Shaping a minibinder for an HTH LytTR-type domain

The starting design is an 86-residue minibinder that lays a sheet of strands against its target, an HTH LytTR-type domain-containing protein from Lactobacillaceae. All structures and binding effects here are computed rather than measured, and they may be mistaken.

Target sequence, possibly one domain of the protein: MNVVFNIAEQILRPFITINAAKETPDLVHLAKTIDQLANHLTITGTQDKRQRPLSVYQISRFYTEDKHVVCETDDGVYRISERLYELKELLPEGLFVQVSSSELVAVASIRDFELTPTGSYQVNLTTGERTFASRRCMRQLREGLLK

Starting binder: MKRIKFRVTVVYDGVVYVFDVEAYDIYDEDDDERYRVFRVTADDGRVFFFFFSKNGDFSFFFFEGFFGNNEVFKALFRLLKKLAKR

Here is the predicted structure of the unmutated complex.
Amino acid sequence: MNVVFNIAEQILRPFITINAAKETPDLVHLAKTIDQLANHLTITGTQDKRQRPLSVYQISRFYTEDKHVVCETDDGVYRISERLYELKELLPEGLFVQVSSSELVAVASIRDFELTPTGSYQVNLTTGERTFASRRCMRQLREGLLK
Amino acid sequence: MKRIKFRVTVVYDGVVYVFDVEAYDIYDEDDDERYRVFRVTADDGRVFFFFFSKNGDFSFFFFEGFFGNNEVFKALFRLLKKLAKR
Repeated sequence: MNVVFNIAEQILRPFITINAAKETPDLVHLAKTIDQLANHLTITGTQDKRQRPLSVYQISRFYTEDKHVVCETDDGVYRISERLYELKELLPEGLFVQVSSSELVAVASIRDFELTPTGSYQVNLTTGERTFASRRCMRQLREGLLK
Repeated sequence: MKRIKFRVTVVYDGVVYVFDVEAYDIYDEDDDERYRVFRVTADDGRVFFFFFSKNGDFSFFFFEGFFGNNEVFKALFRLLKKLAKR
């Protein structure tokens, strides 16, 4: 499949079309992914008792804190109502990776990986922060992608 | 290996695709394995990670689902796989 720009001044609002002989499950998945990227899928976050919509693309990670799920953004940390297992179903496939039973990390927020002396993987984020992934989680993730 | 940065250009059907790649190794003594890791940034800003063992098996993370041009992806993958075996 090719992606091209069609730039013309009569096009007042950008749009994307998928041109194919028939609708397939792979094309439906692609369309859903494009729609979420283009339309800034949001999750409601609470901070200081105020709610706001957060684009999933501004979130660097989700993690569990005191029986609640929180997410990190450039603007700070927000509490959300979803559980991690719900997030895995809601979020676009591939956008986040689970690094532990209690944490999802945005792929785009990962700078690199290092192996620690204790055998876990240190995950260095583009923000300069770090987190850790178990060897089991890293192995499972790698094996899943090869399927 | 020492951390290196390089650029890959793939031309397909008259369209030029540019990827910025950063490569480095992780040594896993428990598995007796070397993983060569490529962090790839596409010209549209998407980030990919490719992990290759020394025999060329791989795993990767894909930002935002599958993107439809499989031939460009395959060309990139084949190049990185070759670089991983060195």

In the middle of the interface, binder Ile26, Phe49, Phe51 and Phe61 gather around target Phe113, and between them they also reach target Val97, Val107, Ile110, Tyr121, Met138 and Leu141. Polar contacts border this patch. Binder Arg3, Glu22 and Asp28 form salt bridges with target Asp112, Arg111 and Arg135, respectively, while binder Tyr24 and Arg39 hydrogen-bond to the target's backbone.

Every mutation is in the binder. Each candidate is made from the best design so far, the incumbent, and compared with it.

What happens with aspartate in place of Arg39, on the third strand, and leucine in place of Asn69, in a loop?

Prediction: Predicted affinity falls sharply, and the starting design stays. Arg39 lies near the like charge of target Arg111, but it also hydrogen-bonds to the backbone of target Ile110. Aspartate is shorter and cannot donate that bond, which may outweigh its complementary charge. The candidate has no reliable pose, however, and position 69 could share the blame despite having no steady contact beforehand.

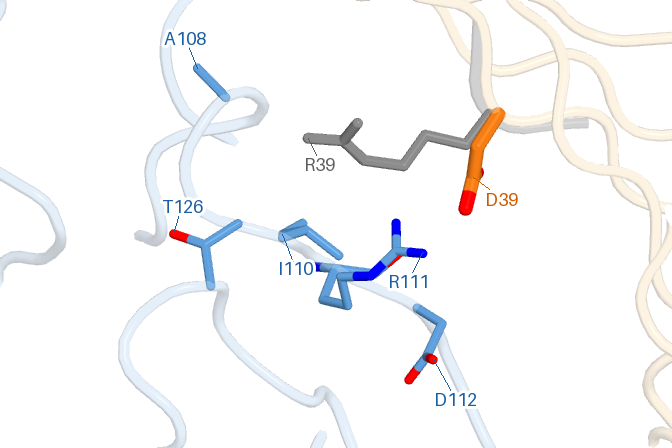
Aspartate in place of Arg39 is laid onto the earlier pose, with the old side chain gray, the new one orange and target residues, including Ile110 and Arg111, blue. These views use one predicted model apiece and draw its polar contacts as dashes; some don't hold up in repeat predictions, and the text doesn't count them.

How about histidine in place of Tyr12, on the first strand, with alanine in place of Ser59, on the fifth?

Prediction: Predicted binding is about the same, and neither mutation is kept. Position 12 makes no lasting contact, while position 59 trades target Arg142 and Leu145 for Leu146. As the binder shifts, its Arg39 gains a hydrogen bond and escapes target Arg111, but its Glu22 loses a salt bridge. These changes may cancel.

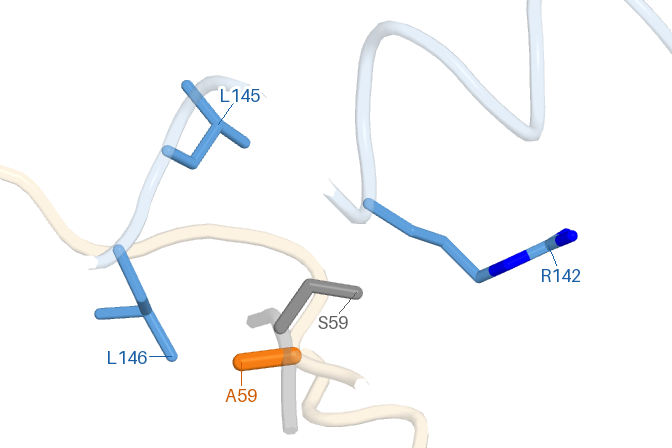
Alanine in place of Ser59 appears with target Arg142, Leu145 and Leu146.

What does aspartate do in place of Phe62, in the loop after the fifth strand?

Prediction: Predicted affinity holds level, so the incumbent remains. Phe62 only grazes target Glu93, Gly94 and Leu95, and in a shifted pose the aspartate grazes target Leu145. The ring seems to supply little that the interface needs.

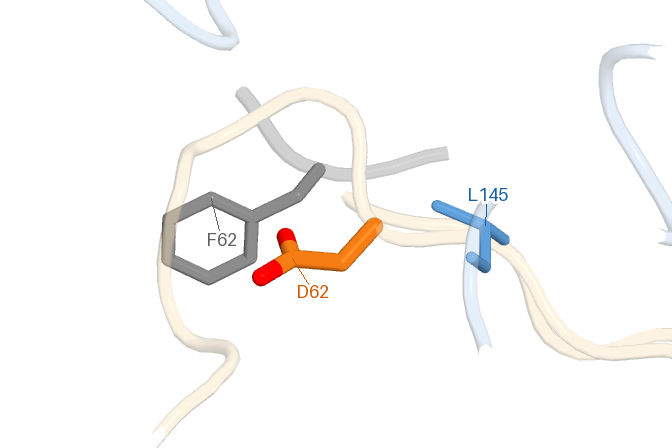
Aspartate in place of Phe62 is shown near target Leu145, with the old binder laid onto the new pose.

What follows from asparagine in place of Arg46, on the fourth strand?

Prediction: The mutation is computed to be neutral and is left behind. Neither side chain steadily engages the target. The pose adjusts, with binder Phe60 reaching target Arg142 and binder Phe62 taking over from Phe61 against target Val107, to no evident advantage.

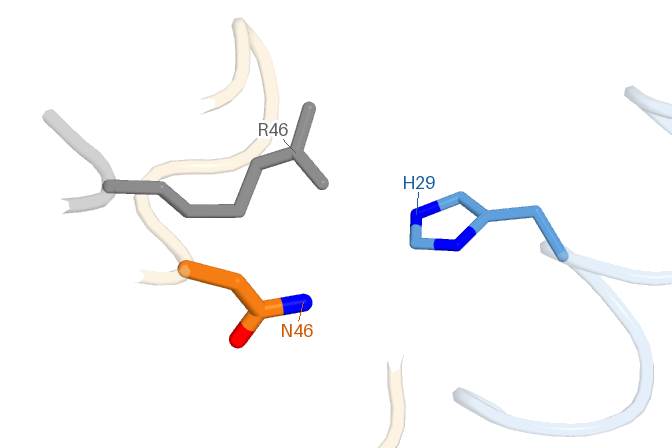
Asparagine in place of Arg46 is drawn with target His29.

And what of glycine in place of Phe62?

Prediction: Predicted affinity increases, and this candidate becomes the incumbent. Gly62 just brushes target Gly94, Leu95 and Val107, and binder Asp30 slips off target Arg135, so the contacts do not explain the gain. Since aspartate also removes the ring without benefit, glycine's backbone freedom may be what helps the loop settle.

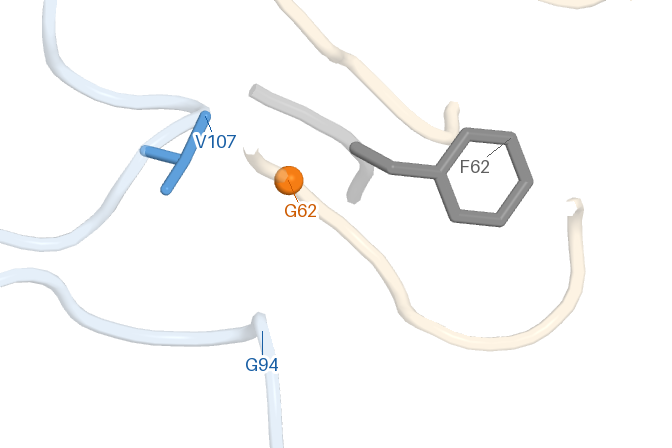
Glycine in place of Phe62 appears with target Gly94 and Val107.

How does the fourth strand take isoleucine in place of Val47 and tyrosine in place of Phe51?

Prediction: Predicted binding is much weaker, and the pair is dropped. Val47 rests against target Val107 and Ala108, and Phe51 against target Phe113, Met138 and Arg142. An extra methyl or a buried hydroxyl could disturb such close packing, but no dependable pose emerges and the two effects cannot be separated.

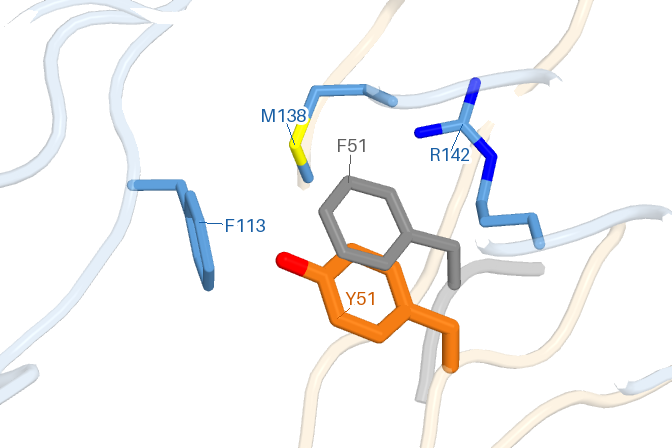
Tyrosine in place of Phe51 is shown with target Phe113, Met138 and Arg142.

What comes of histidine in place of both Ile26 and Tyr27, glutamine in place of Phe51 and valine in place of Phe67?

Prediction: The set is computed to be strongly unfavorable and is discarded. In the incumbent, Tyr27 skims target Leu115 and Phe67 has no regular partner, whereas Ile26 and Phe51 both cover target Phe113. Making those two polar is a plausible cause, although where this candidate would sit is uncertain.

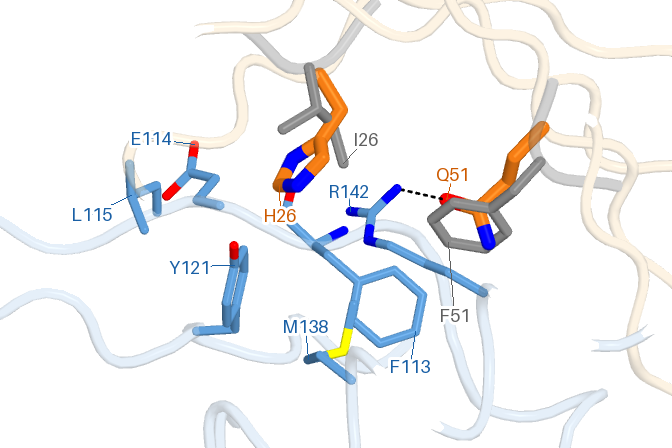
Histidine in place of Ile26 and glutamine in place of Phe51 appear among target residues including Phe113, Tyr121 and Met138.

What if glutamate stands in place of Phe49, on the fourth strand?

Prediction: Predicted affinity decreases steeply, so Phe49 stays. Its ring lies against target Val107, Ile110 and Phe113, and with glutamate the binder finds no convincing placement. A charge is costly to bury among nonpolar groups, which probably explains why this one mutation does so much damage.

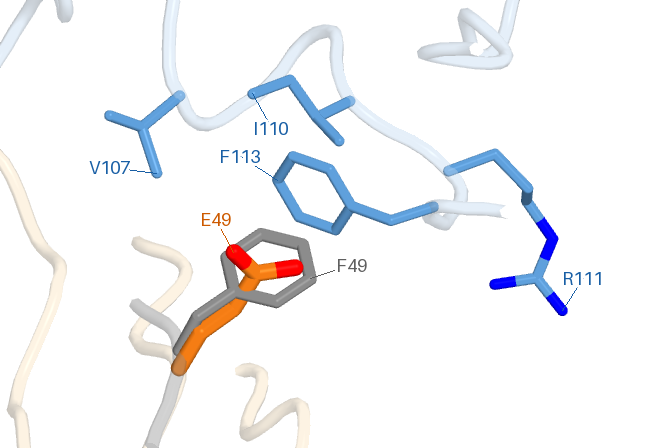
Glutamate in place of Phe49 is laid onto the earlier pose beside target Val107, Ile110, Arg111 and Phe113.

How does a candidate fare with lysine in place of Tyr24, alanine in place of Phe49, and tryptophan in place of both Asp28 and Phe58?

Prediction: Predicted binding is far weaker, and nothing carries forward. Tyr24 hydrogen-bonds to the backbone of target Phe113, Asp28 pairs with target Arg135, Phe49 fills the hydrophobic patch and Phe58 meets target Leu146. With all four altered and no trustworthy pose, no single loss can be held responsible.

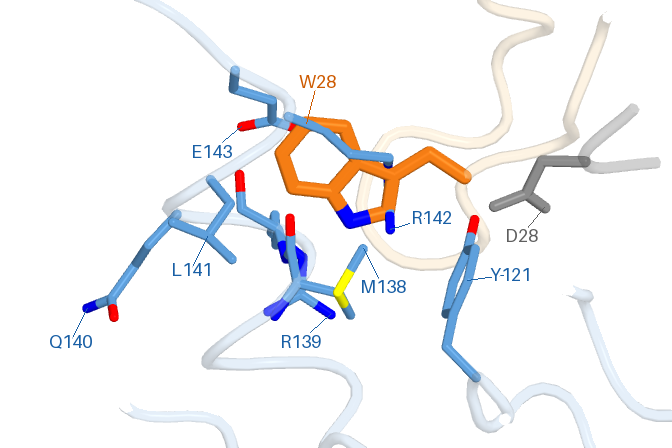
Tryptophan in place of Asp28 is laid onto the earlier pose near target Tyr121, Met138, Arg142 and their neighbors.

What changes with methionine in place of Tyr27, on the second strand, and leucine in place of Gly56, on the fifth?

Prediction: Predicted affinity hardly moves, and the incumbent stands. The pose shifts, but methionine skims target Leu115 just as tyrosine does, and position 56 finds no consistent partner. Both sites appear peripheral.

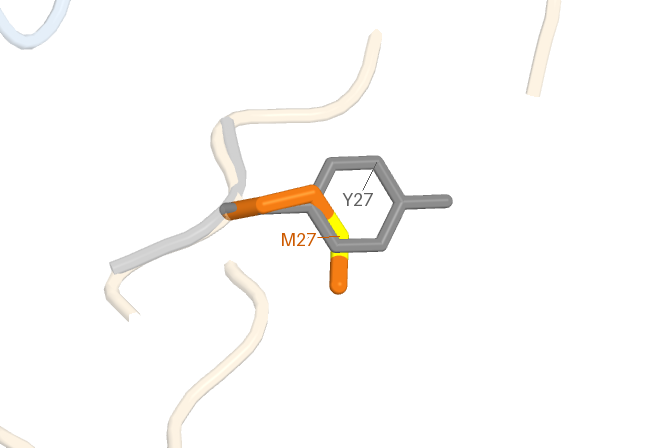
Methionine in place of Tyr27 is shown with the old binder laid onto the new pose and no target residue near enough to draw.

What about two loop mutations, valine in place of Asp30 and alanine in place of Glu64?

Prediction: Predicted affinity rises, and both join Gly62 in the incumbent. Glu64 presses against target Glu93, acid beside acid, and alanine withdraws from that encounter. In the adjusted pose Val30 leans on target Arg135, which Asp30 no longer steadily reaches. Relief of repulsion, added packing or both could account for the gain.

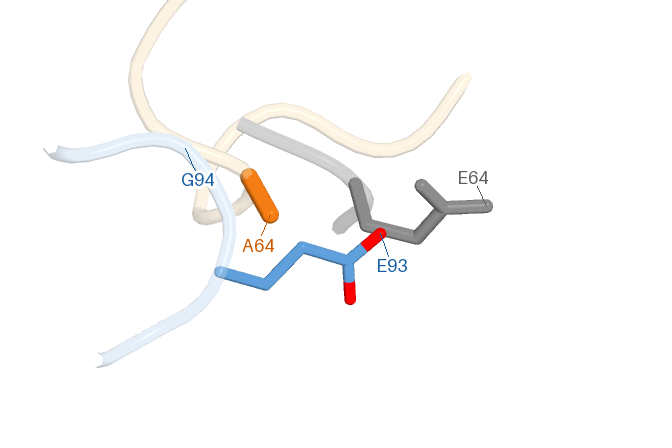
Alanine in place of Glu64 appears with target Glu93 and Gly94.

Where do leucine in place of Val15, on the second strand, and tyrosine in place of Phe67, in a loop, lead?

Prediction: Predicted binding is essentially unchanged, and neither is adopted. Neither position holds a contact with the target before or after, so these conservative swaps probably have little to act on.

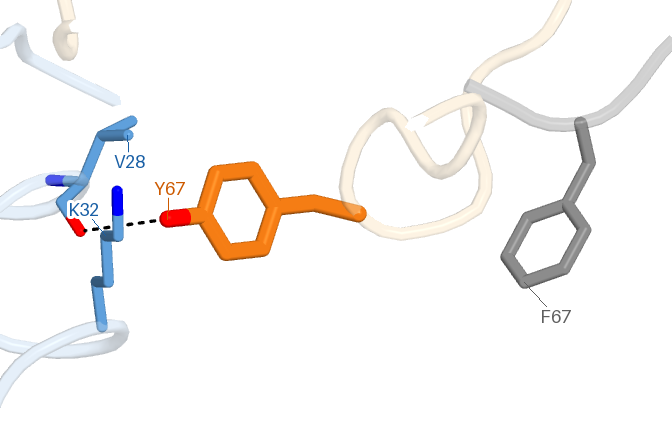
Tyrosine in place of Phe67 is drawn with target Val28 and Lys32, the old binder laid onto the new pose.

What results from glutamate in place of Phe51 and threonine in place of Gly62?

Prediction: The pair is computed to be highly unfavorable and is set aside. Glutamate puts a charge where a ring meets target Phe113, Met138 and Arg142, and threonine may stiffen the loop beside target Gly94. Either could hurt, and the bound arrangement is too uncertain to say more.

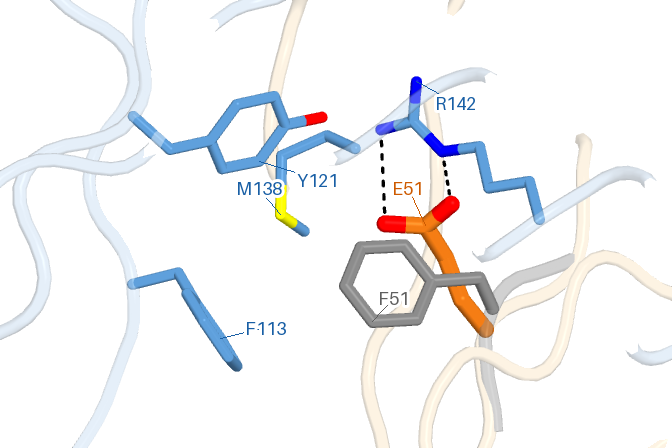
Glutamate in place of Phe51 is shown with target Phe113, Tyr121, Met138 and Arg142.

What if leucine in place of Val15 comes with glycine in place of Phe49?

Prediction: Predicted affinity falls a long way, leaving the incumbent in place. Glycine gives up the packing against target Val107, Ile110 and Phe113, and binder Phe61 loses target Val97. Leu15 looks harmless in its earlier pairing, so the missing ring is the likely cause. Emptying this site seems costly even when no charge is introduced.

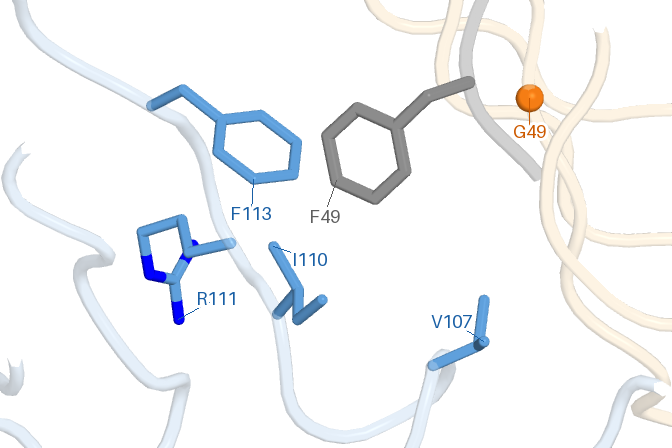
Glycine in place of Phe49 appears with target Val107, Ile110, Arg111 and Phe113.

How does the fifth strand respond to methionine in place of Phe58?

Prediction: Computed affinity is much as before, and Phe58 is retained. Although it meets target Leu146 in the starting design, it has no stable contact in this incumbent, and methionine makes none either. Binder Arg3 loses its packing against target Asp112 at no apparent cost.

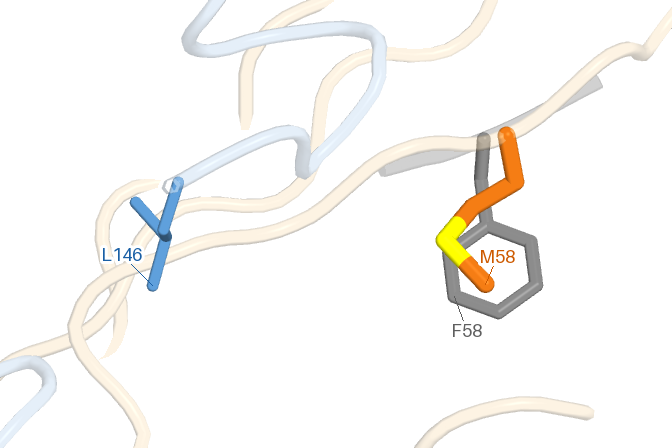
Methionine in place of Phe58 is drawn with target Leu146.

What is the effect of alanine in place of Phe60, isoleucine in place of Phe61, leucine in place of Gly65 and alanine in place of Lys85?

Prediction: Predicted binding is stronger, and all four enter the incumbent. On the fifth strand, Phe60 only brushes target Leu141, whereas Ala60 makes a backbone-to-backbone hydrogen bond with target Arg142. Ile61 keeps target Val97, Phe113 and Leu141 and adds Arg142. The shift has a price: binder Phe51 leaves target Met138, and binder Ser59 and Phe63 lose hydrogen bonds to the target's backbone. Leu65, in a loop, and Ala85, in the helix, make no steady contact, so a reseated strand is a reasonable explanation, though no mutation is tested alone.

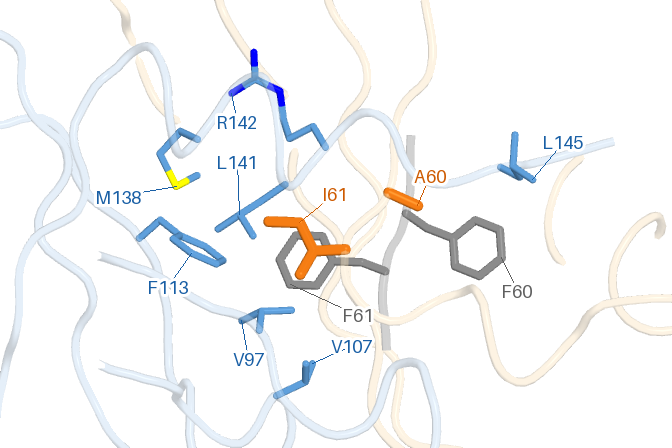
Isoleucine in place of Phe61 and alanine in place of Phe60 appear among target residues including Val97, Phe113, Leu141 and Arg142.

What happens with phenylalanine in place of both Tyr27 and Leu65, glutamate in place of Asp31 and tyrosine in place of Phe49?

Prediction: Predicted affinity decreases greatly, and the candidate is passed over. Yet Tyr49 keeps the ring's packing and adds hydrogen bonds to the backbone of target Ile110 and Arg111, while Glu31 keeps a salt bridge to target Arg135 and adds one to Arg139. Contacts at positions 27 and 65 are unchanged. Binder Ala60 does lose its backbone bond, and burying a hydroxyl may cost more than it returns, but the contacts explain so large a drop poorly.

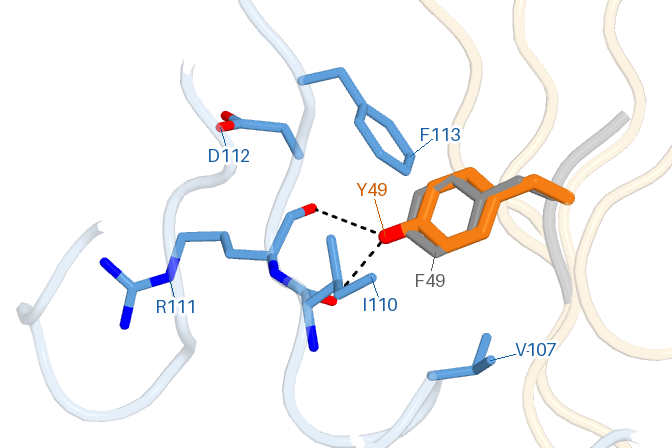
Tyrosine in place of Phe49 is shown with target residues including Val107, Ile110, Arg111 and Phe113.

How about asparagine in place of Asp13, valine in place of Ile26, glutamine in place of Phe51 and methionine in place of Phe73?

Prediction: The combination is computed to be unfavorable, and the incumbent holds. The shorter Val26 scarcely reaches target Phe113 and Tyr121, and Gln51 hydrogen-bonds to target Arg142 but gives up Phe113. The pose moves, and binder Tyr24 and Tyr35 lose hydrogen bonds. With positions 13 and 73 outside the interface, thinner packing around target Phe113 is a likely contributor.

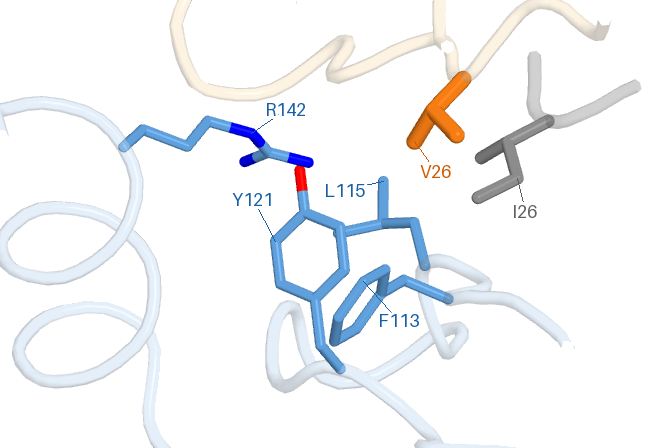
Valine in place of Ile26 appears with target Phe113, Leu115, Tyr121 and Arg142.

What comes of serine in place of Asp31, methionine in place of Phe49, leucine in place of Ala60 and phenylalanine in place of Leu65?

Prediction: Predicted binding is very much weaker, and none is kept. Ser31 loses the salt bridge to target Arg135, Met49 misses target Val107, and Leu60 lacks the backbone bond to target Arg142. The shifted pose brings new contacts, including binder Phe65 against target Leu30, but it also pulls binder Ile26 off target Phe113. The losses seem to dominate, with no one mutation isolated.

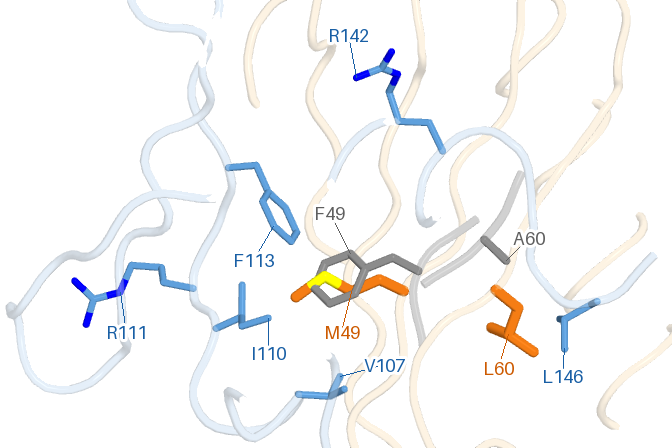
Methionine in place of Phe49 and leucine in place of Ala60 are drawn with target residues including Val107, Phe113, Arg142 and Leu146.

The best design overall therefore carries Val30, Ala60, Ile61, Gly62, Ala64, Leu65 and Ala85. Its predicted binding is far stronger than the starting design's, and its interface is modelled with confidence.

Final binder: MKRIKFRVTVVYDGVVYVFDVEAYDIYDEVDDERYRVFRVTADDGRVFFFFFSKNGDFSAIGFALFFGNNEVFKALFRLLKKLAAR

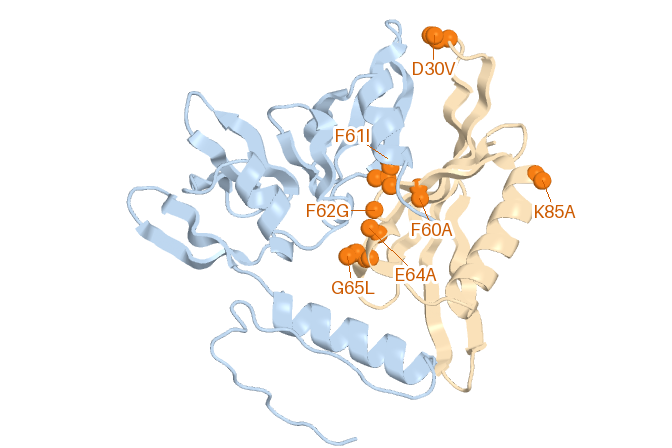
The whole final complex shows the target in pale blue and the binder in pale orange, with side chains that differ from the start as orange spheres.

What, then, does this target want from a binder? The predictions favor close hydrophobic packing around target Phe113, supplied by binder Ile26, Phe49, Phe51 and Ile61. The case is clearest for phenylalanine at position 49, where every candidate with a charged, small, flexible or hydroxyl-bearing replacement fares far worse, although only glutamate is tried alone. Candidates that replace Ile26 or Phe51 also lose ground, always in company with other mutations. Position 61 accommodates either a ring or a branched aliphatic side chain.

Around that center, the favored design keeps hydrogen-bonding side chains at binder Tyr24, Tyr35 and Arg39, a positive Arg3 facing target Asp112, and acidic Asp28 and Asp31 facing target Arg135, with Val30 packed alongside. The predictions also favor glycine at binder position 62 and, as parts of combined changes, a small residue at 60 whose backbone meets target Arg142 and an uncharged one at 64 near target Glu93. They argue against putting polar groups into the central patch or hollowing it out, even when the exchange offers extra hydrogen bonds.